Side-chain swaps in a nanobody against a restriction alleviation protein

The target is a restriction alleviation protein, with the sequence: MTKLKPCPFCGNKEVILMSCAICDGYIYCDGCGFETKRYWDDLKDHKVVKSWQEKAIAAWNRRDGE

The starting nanobody, numbered sequentially along its chain, is: QVQLVESGGGLVQAGGTLKLSCAASGSTSDINGMAWYRQAPGKQRELVASINYRDKTHYADSVKGRFTISKDNAENTLYLRMNSLKPEDTAVYYCKAISIDDYDLYAYWGQGTQVTVSS

In silico complex, binder last:
């Protein structure tokens, strides 16, 4: 179970992983409409080595400078 | 590093209009969204409006229909047009920018600009 920190703009806890296609997506705040850039699966030899979800969650939660 | 400088605040009569500016400089290419906040005396800082890199906007209920957030990507400048100002809008207004790369989220704040609305 992966926790997302509240939105850095509005503090809303309703922050959602939004899948665009099978291999990419972004994080969306249901409170203020903020959305991240798109993140893509990292592939090697046709296998996912790092999911877009893992990348997005790590960037969202690492809040350096806050 | 991103630096934010707000301007355009001042004293205005109720019902009046002001336009705030926030000039961004430095490493602005990674900015993913920007917002205006305000802090009235004795209150916590609150989100007023935000705009993301795809031009989606959000407004606090107390300012909907009266305030408009916009940006000029060529000038790296965020704006807040404030119409029908009320004494309750009196506050220090702050600009915030969020930069997101593959690994980190960074937040930057300006120093604020005072808006005073007299009755």
């Amino acid at each position: 179970m992966t926790k997302l920190k509240p939105c850095p703009f509005c503090g809303n806890k309703e922050v959602i992983l939004m899948s665009c296609a099978i291999c990419d997506g972004y994080i969306y705040c249901d409170g203020c409409g903020f959305e991240t850039k798109r993140y893509w699966d990292d592939l090697k030899d046709h296998k996912v080595v790092k999911s877009w979800q893992e990348k997005a969650i790590a960037a969202w939660n690492r809040r350096d400078g806050e | 590093q991103v630096q934010l400088v707000e301007s355009g605040g001042g004293l205005v009569q109720a019902g009046g209009t002001l336009k705030l500016s926030c000039a961004a400089s430095g490493s602005t290419s990674d900015i993913n969204g920007m917002a205006w906040y305000r802090q009235a005396p004795g209150k916590q800082r609150e989100l007023v409006a935000s705009i993301n890199y795809r031009d989606k906007t959000h407004y606090a209920d107390s300012v909907k229909g009266r305030f408009t957030i916009s940006k000029d990507n060529a000038e790296n400048t965020l704006y807040l047009r404030m119409n029908s100002l009320k004494p309750e809008d009196t506050a220090v207004y702050y600009c915030k920018a969020i930069s997101i790369d593959d690994y980190d989220l960074y937040a930057y704040w300006g120093q604020g600009t005072q808006v005073t609305v007299s009755s």

All structures and binding changes are computed, and none is confirmed by experiment.

The first design applies N52Y, Y53H, I100V and L105N to the binder's CDR2 and CDR3 loops. The old residues have no assignable contacts, because the starting nanobody cannot be placed reliably on the target. In the prediction, the swaps appear to compromise binding. Placement stays uncertain, so no cause is evident, and the starting sequence remains the baseline.

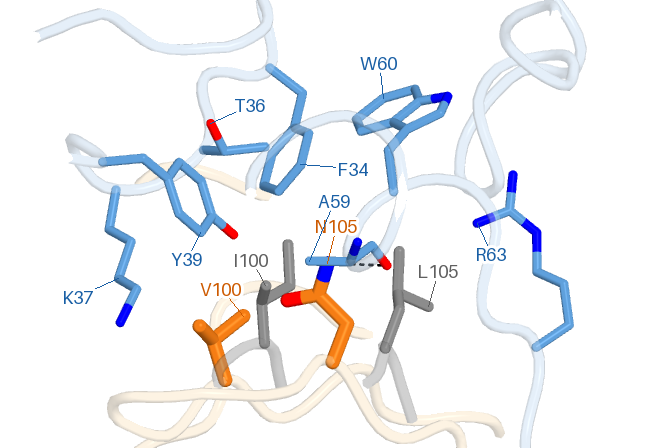
Binder swaps L105N and I100V with target F34, T36 and W60; old side chains are gray, new ones orange and target residues blue. The close-ups each come from a single predicted structure, whose polar contacts are dashed; the text counts only contacts that most of the models share.

The second design makes Y53H, H58Y, D104G and L105M in the same unplaced binder. It is likely a better binder by computation and becomes the baseline. Binder H53 now lies against target E35, Y58 meets target C32, and G104 grazes target A59 and R62. Binder M105 nestles among target P8, F34, W60 and R63, with main-chain hydrogen bonds to target A59, R62 and D64. Flexible, nonpolar methionine plausibly suits this largely hydrophobic pocket, but no single swap can be credited.

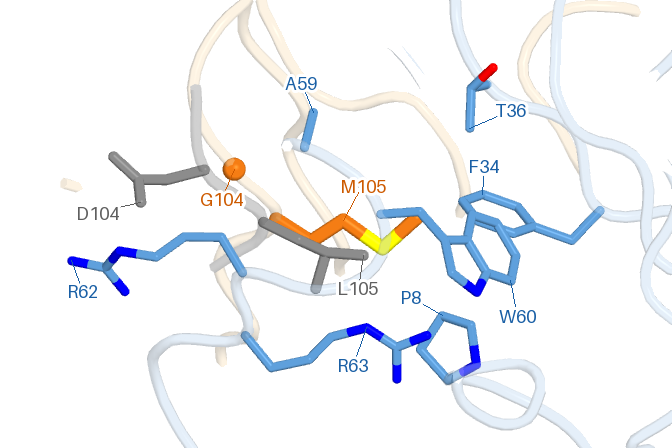
Binder swaps L105M and D104G with target P8, F34, W60 and R62.

The third design combines Y58H, I100M, M105H and Y106P. Besides M105 in its pocket, these replace Y58 against target C32, I100 against target F34, T36 and K37, and Y106 against target D64. Predicted affinity stands far below that of the baseline, and no reliable complex emerges. A polar ring may suit the pocket poorly, and proline may distort the hydrogen-bonded backbone beside it.

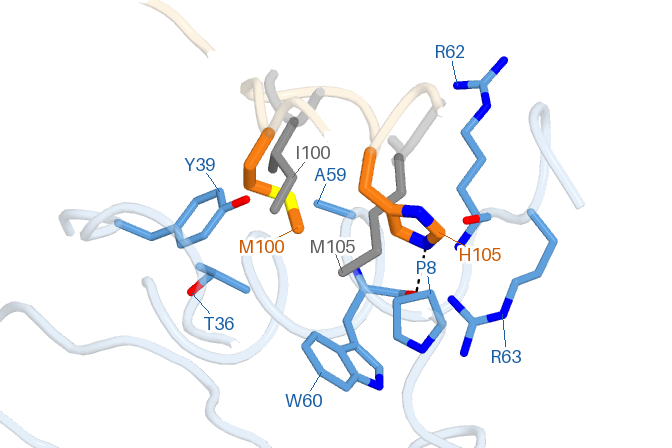
Binder swaps M105H and I100M with target P8, T36 and W60.

The fourth design carries H53Y, D55G, G104H and M105L. Binder H53 touches target E35, D55 has no lasting partner, and G104 sits beside the pocket that M105 fills. The computed outcome is flat, and the baseline stays. Binder Y53 meets target T36 and K37, H104 meets target R62, and L105 keeps the pocket contacts except target F34. Leucine thus seems acceptable at 105, suggesting that the earlier gain does not require methionine.

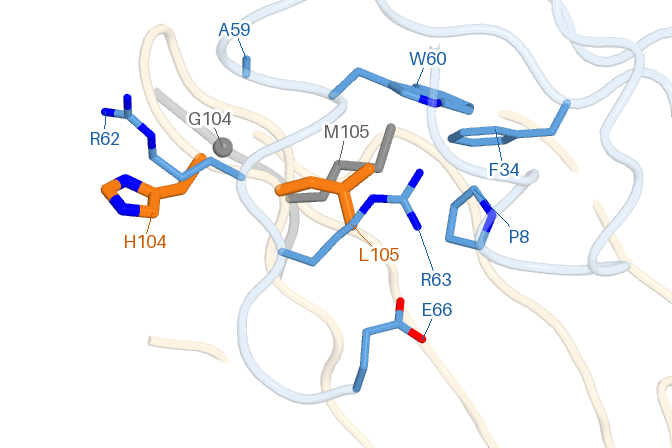
Binder swaps M105L and G104H with target P8, W60, R62 and R63.

The fifth design makes only Y58N, replacing the CDR2 ring that rests on target C32. The variant is predicted to bind about as well as the baseline and is not kept. Asparagine reaches the same cysteine, so an aromatic ring seems unnecessary here.

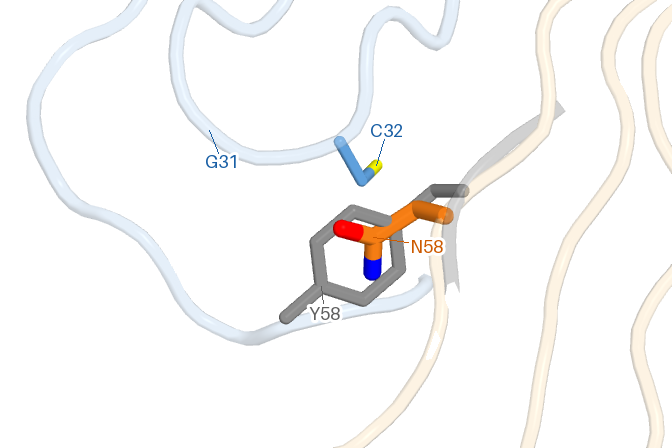
Binder swap Y58N with target G31 and C32.

The sixth design introduces G33P, N52Q, R54L and Y106F. Binder G33, in CDR1, skims target F9 and F34, while N52 touches target F34 and hydrogen-bonds to the backbone of target G33. Binder R54 forms a salt bridge with target E35, and Y106 lies on target D64. With these swaps, the complex is expected to be far less stable, and its arrangement becomes uncertain. Losing the charge pair or crowding the phenylalanines with proline could contribute.

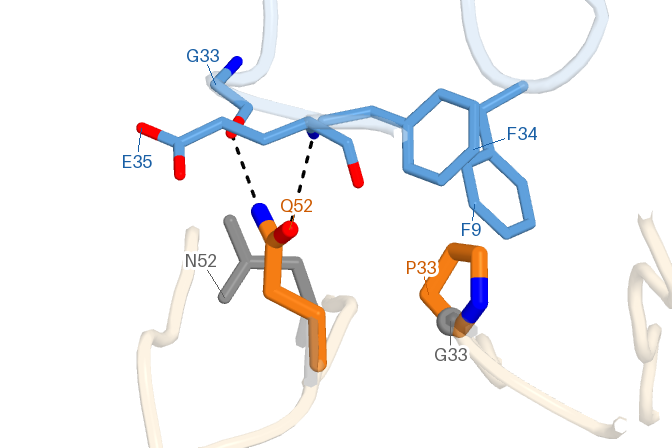
Binder swaps N52Q and G33P with target F9, G33, F34 and E35.

The seventh design applies Y58P, I100T and Y103K. Binder Y58 touches target C32, I100 spans target F34, T36 and K37, and Y103 brushes target A59 and R62. In the model the set appears neutral, and it is not retained. Binder P58 and K103 keep the old contacts, while T100 touches target T36 and hydrogen-bonds to the backbone of target K37. That bond may offset contacts lost here and at binder N32 and N52.

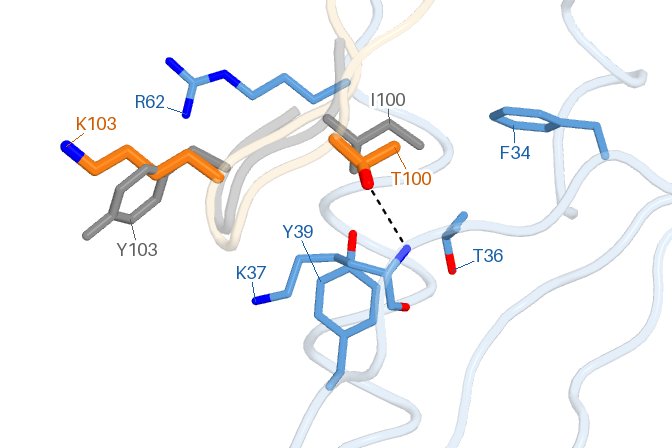
Binder swaps I100T and Y103K with target T36, K37 and R62.

The eighth design combines D101S, M105H and Y106P in CDR3. The backbone of binder D101 hydrogen-bonds to target Y39, M105 fills the pocket, and Y106 touches target D64. This is likely a far poorer binder than the baseline by computation, with no dependable placement. It shares M105H and Y106P with the third design, which casts suspicion on that pair without separating the two.

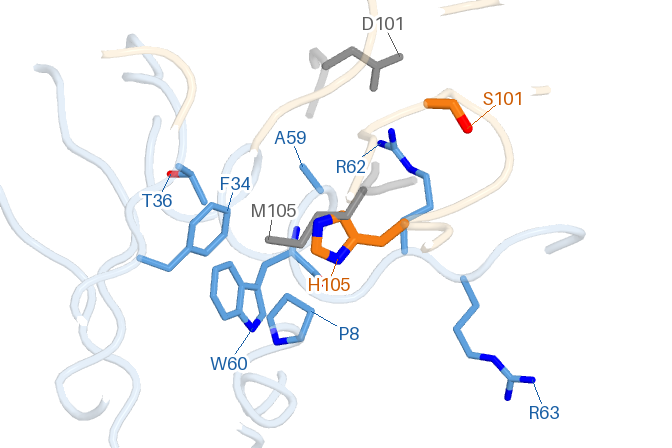
Binder swaps M105H and D101S with target P8, F34 and W60.

The ninth design carries N32S, G104T, M105Y and A107E. Binder N32 touches target F34 and T36 and hydrogen-bonds to the backbone of target E35. Binder G104 and M105 sit at the pocket, and A107 pairs its backbone with that of target D64. The computed outcome is strongly negative, leaving the binding mode unresolved. Tyrosine may be too bulky for the pocket, and glutamate may repel target D64.

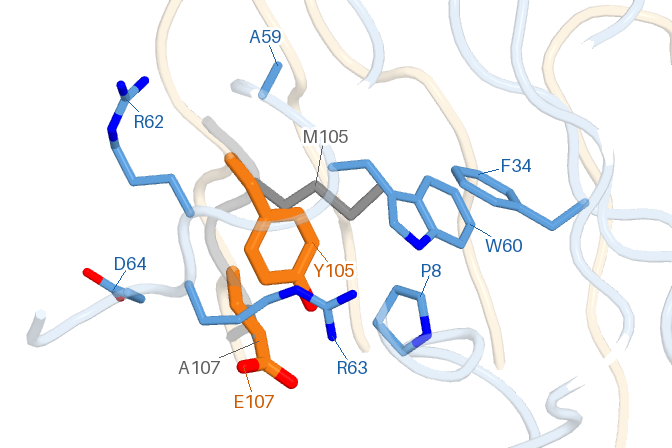
Binder swaps M105Y and A107E with target P8, W60 and D64.

The tenth design makes N52L, R54L, Y58F and Y106E. The old residues engage, respectively, target G33 and F34, target E35, target C32 and target D64. Versus the baseline, the variant is predicted to be much the weaker binder, and it cannot be positioned with confidence. The leucines can supply neither the side-chain hydrogen bond nor the salt bridge, and a new acid near target D64 may add repulsion.

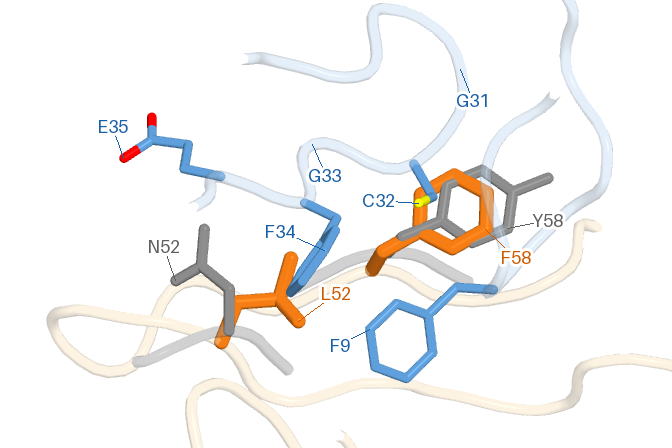
Binder swaps N52L and Y58F with target C32, G33 and F34.

The eleventh design makes only A107S, at the CDR3 alanine whose backbone bonds to target D64. With this swap, the complex is expected to be more stable, and the design becomes the baseline. Binder S107 only grazes target D64, and I100 loses its contact with target K37. A small polar group may suit this acidic neighborhood, but the contacts do not explain the gain.

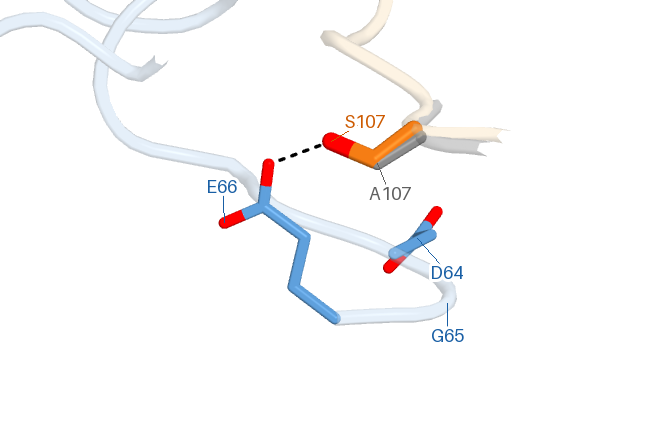
Binder swap A107S with target D64, G65 and E66.

The twelfth design introduces Y58L, Y103W and G104F. Binder Y58 rests on target C32, while Y103 and G104 lightly touch target A59 and R62. In the prediction, the set appears to compromise binding severely. Yet binder L58 still meets target C32, W103 skims target A58, A59 and R62, and F104 lies against target R62. The contacts show no clear cause, although two adjacent large rings might strain CDR3.

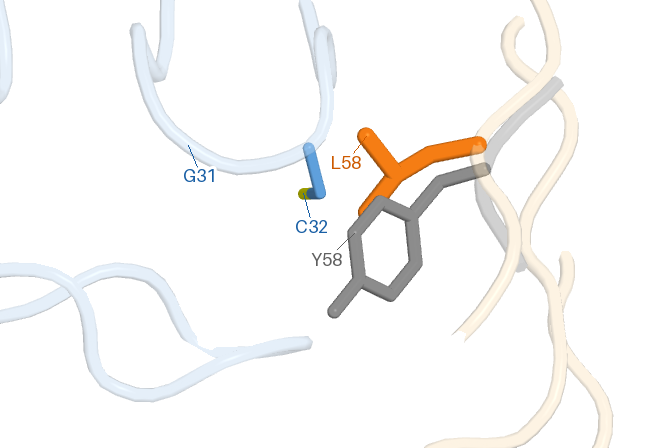
Binder swap Y58L with target G31 and C32.

The thirteenth design tests K56R, at a CDR2 lysine lying against target G33. Its modelled binding is likely on par with the baseline, which stays unchanged. Arginine keeps that contact and adds packing and a hydrogen bond with target Y28, so extra contacts need not bring a predicted gain.

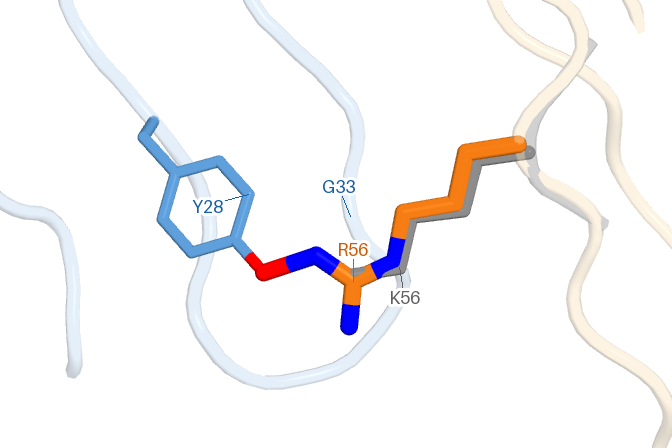
Binder swap K56R with target Y28 and G33.

The fourteenth design combines R54N, I98R, Y103I and S107Q. Binder R54 pairs with target E35, I98 sits against target P8, F9 and F34, and Y103 and S107 make only glancing contacts. Predicted affinity stands far below that of the baseline, with no trustworthy pose. Plausible causes are the lost salt bridge and a charge forced into the nonpolar patch at binder position 98.

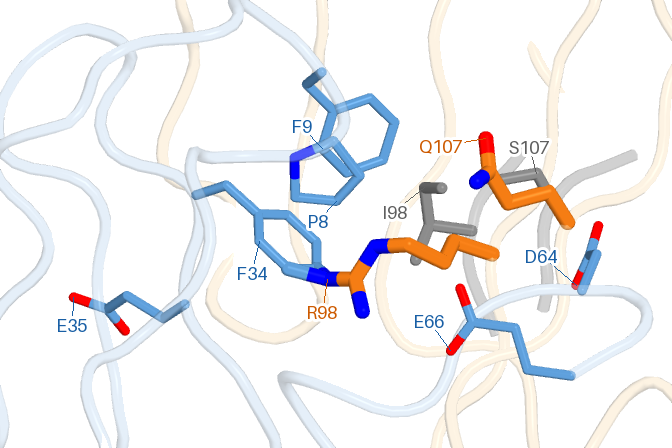
Binder swaps I98R and S107Q with target P8, F9, F34 and D64.

The fifteenth design makes N32E in CDR1, where asparagine touches target F34 and T36 and bonds to the backbone of target E35. The computed outcome is positive, and the swap joins the baseline. Binder E32 lies against target F34 and K37 and hydrogen-bonds to the K37 backbone. Binder H53 gains target T36 and a bond to the backbone of target E35, and framework L47 reaches target F9. In exchange, binder N52 loses its bond to target G33, and I98 leaves target F34. The longer, acidic side chain may suit the nearby lysine, though no salt bridge is modelled.

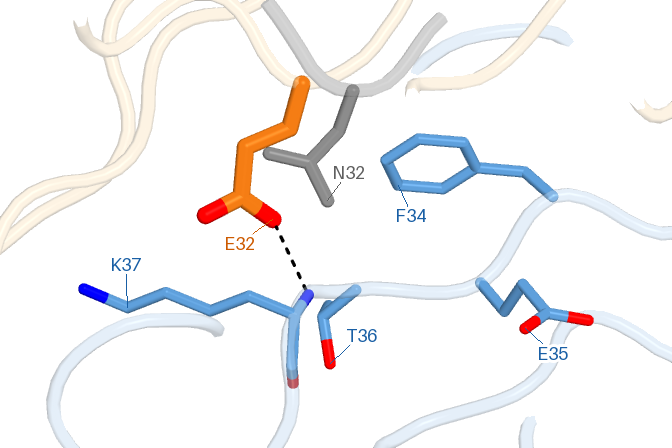
Binder swap N32E with target F34, E35, T36 and K37.

The sixteenth design carries K56R, I98V and D101N. Binder K56 touches target G33, I98 touches target P8 and F9, and D101 grazes target A59. Versus the baseline, the variant is predicted to be the stronger binder, and all three swaps are kept. Binder R56 now forms a salt bridge with target E35, while V98 and N101 retain the old contacts. Binder H53 also reaches target K37, and Y106 reaches target G65. The salt bridge may help, but K56R alone is neutral on an earlier baseline, so any benefit seems to depend on other swaps.

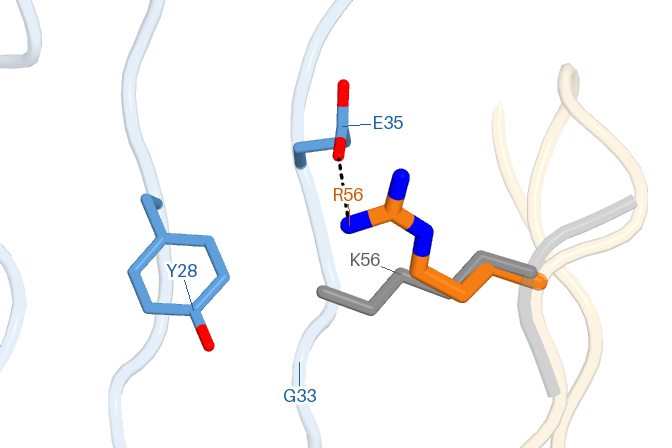
Binder swap K56R with target Y28, G33 and E35.

The seventeenth design makes E32T, replacing the glutamate that touches target F34 and bonds to the backbone of target K37. With this swap, the complex is expected to be less stable, so E32 stays. Threonine touches target F34 and T36 but loses K37, probably because it is too short to make that bond.

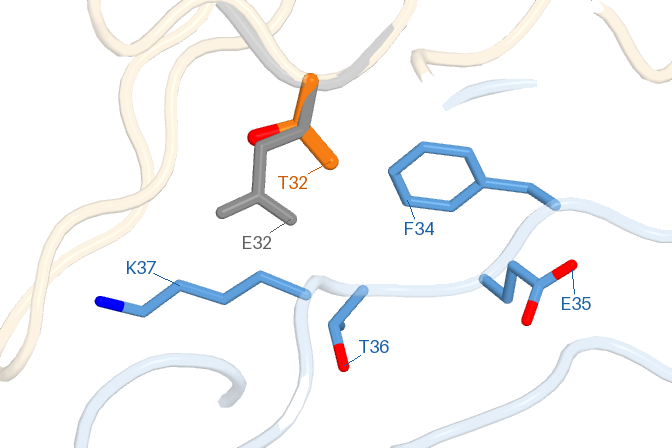
Binder swap E32T with target F34, T36 and K37.

The best design overall is the sixteenth, which has a confidently modelled interface and is predicted to bind far better than the start. It carries N32E, Y53H, K56R, H58Y, I98V, D101N, D104G, L105M and A107S.

Its sequence is: QVQLVESGGGLVQAGGTLKLSCAASGSTSDIEGMAWYRQAPGKQRELVASINHRDRTYYADSVKGRFTISKDNAENTLYLRMNSLKPEDTAVYYCKAVSINDYGMYSYWGQGTQVTVSS

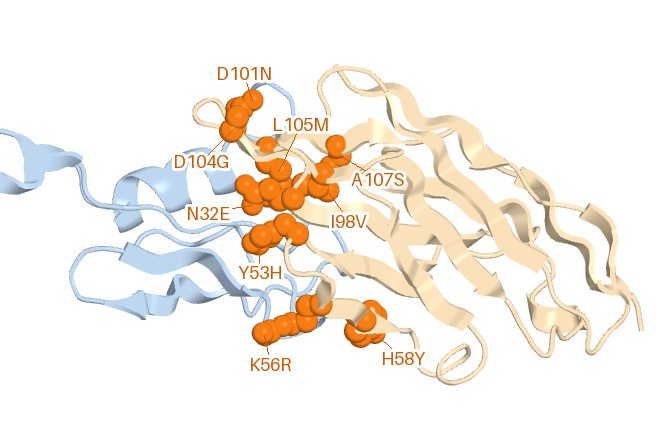
The whole final complex, with the target pale blue, the binder pale orange and side chains that differ from the start as orange spheres.

The predictions favor a binder that covers the target's nonpolar surface and hydrogen-bonds to the backbone around it. Binder position 105 suits methionine or leucine against target P8, W60 and R63, with its main chain bonded to target A59, R62 and D64. Position 98 suits valine or isoleucine against target P8 and F9, and the unchanged binder residues A35, Y37, L47 and K96 also surround F9. Along target residues 34 to 37, the favored binder has glutamate at 32, asparagine at 52, histidine at 53, and arginines at 54 and 56 to pair with target E35. Serine is preferred at binder position 107, beside Y106, while position 58 tolerates several side chains.

The predictions disfavor shortening binder E32 to threonine. They also argue against histidine or tyrosine at 105, proline at 106, acids near target D64, arginine at 98, the W103 and F104 pairing, and loss of R54, although each of these is tested only alongside other swaps.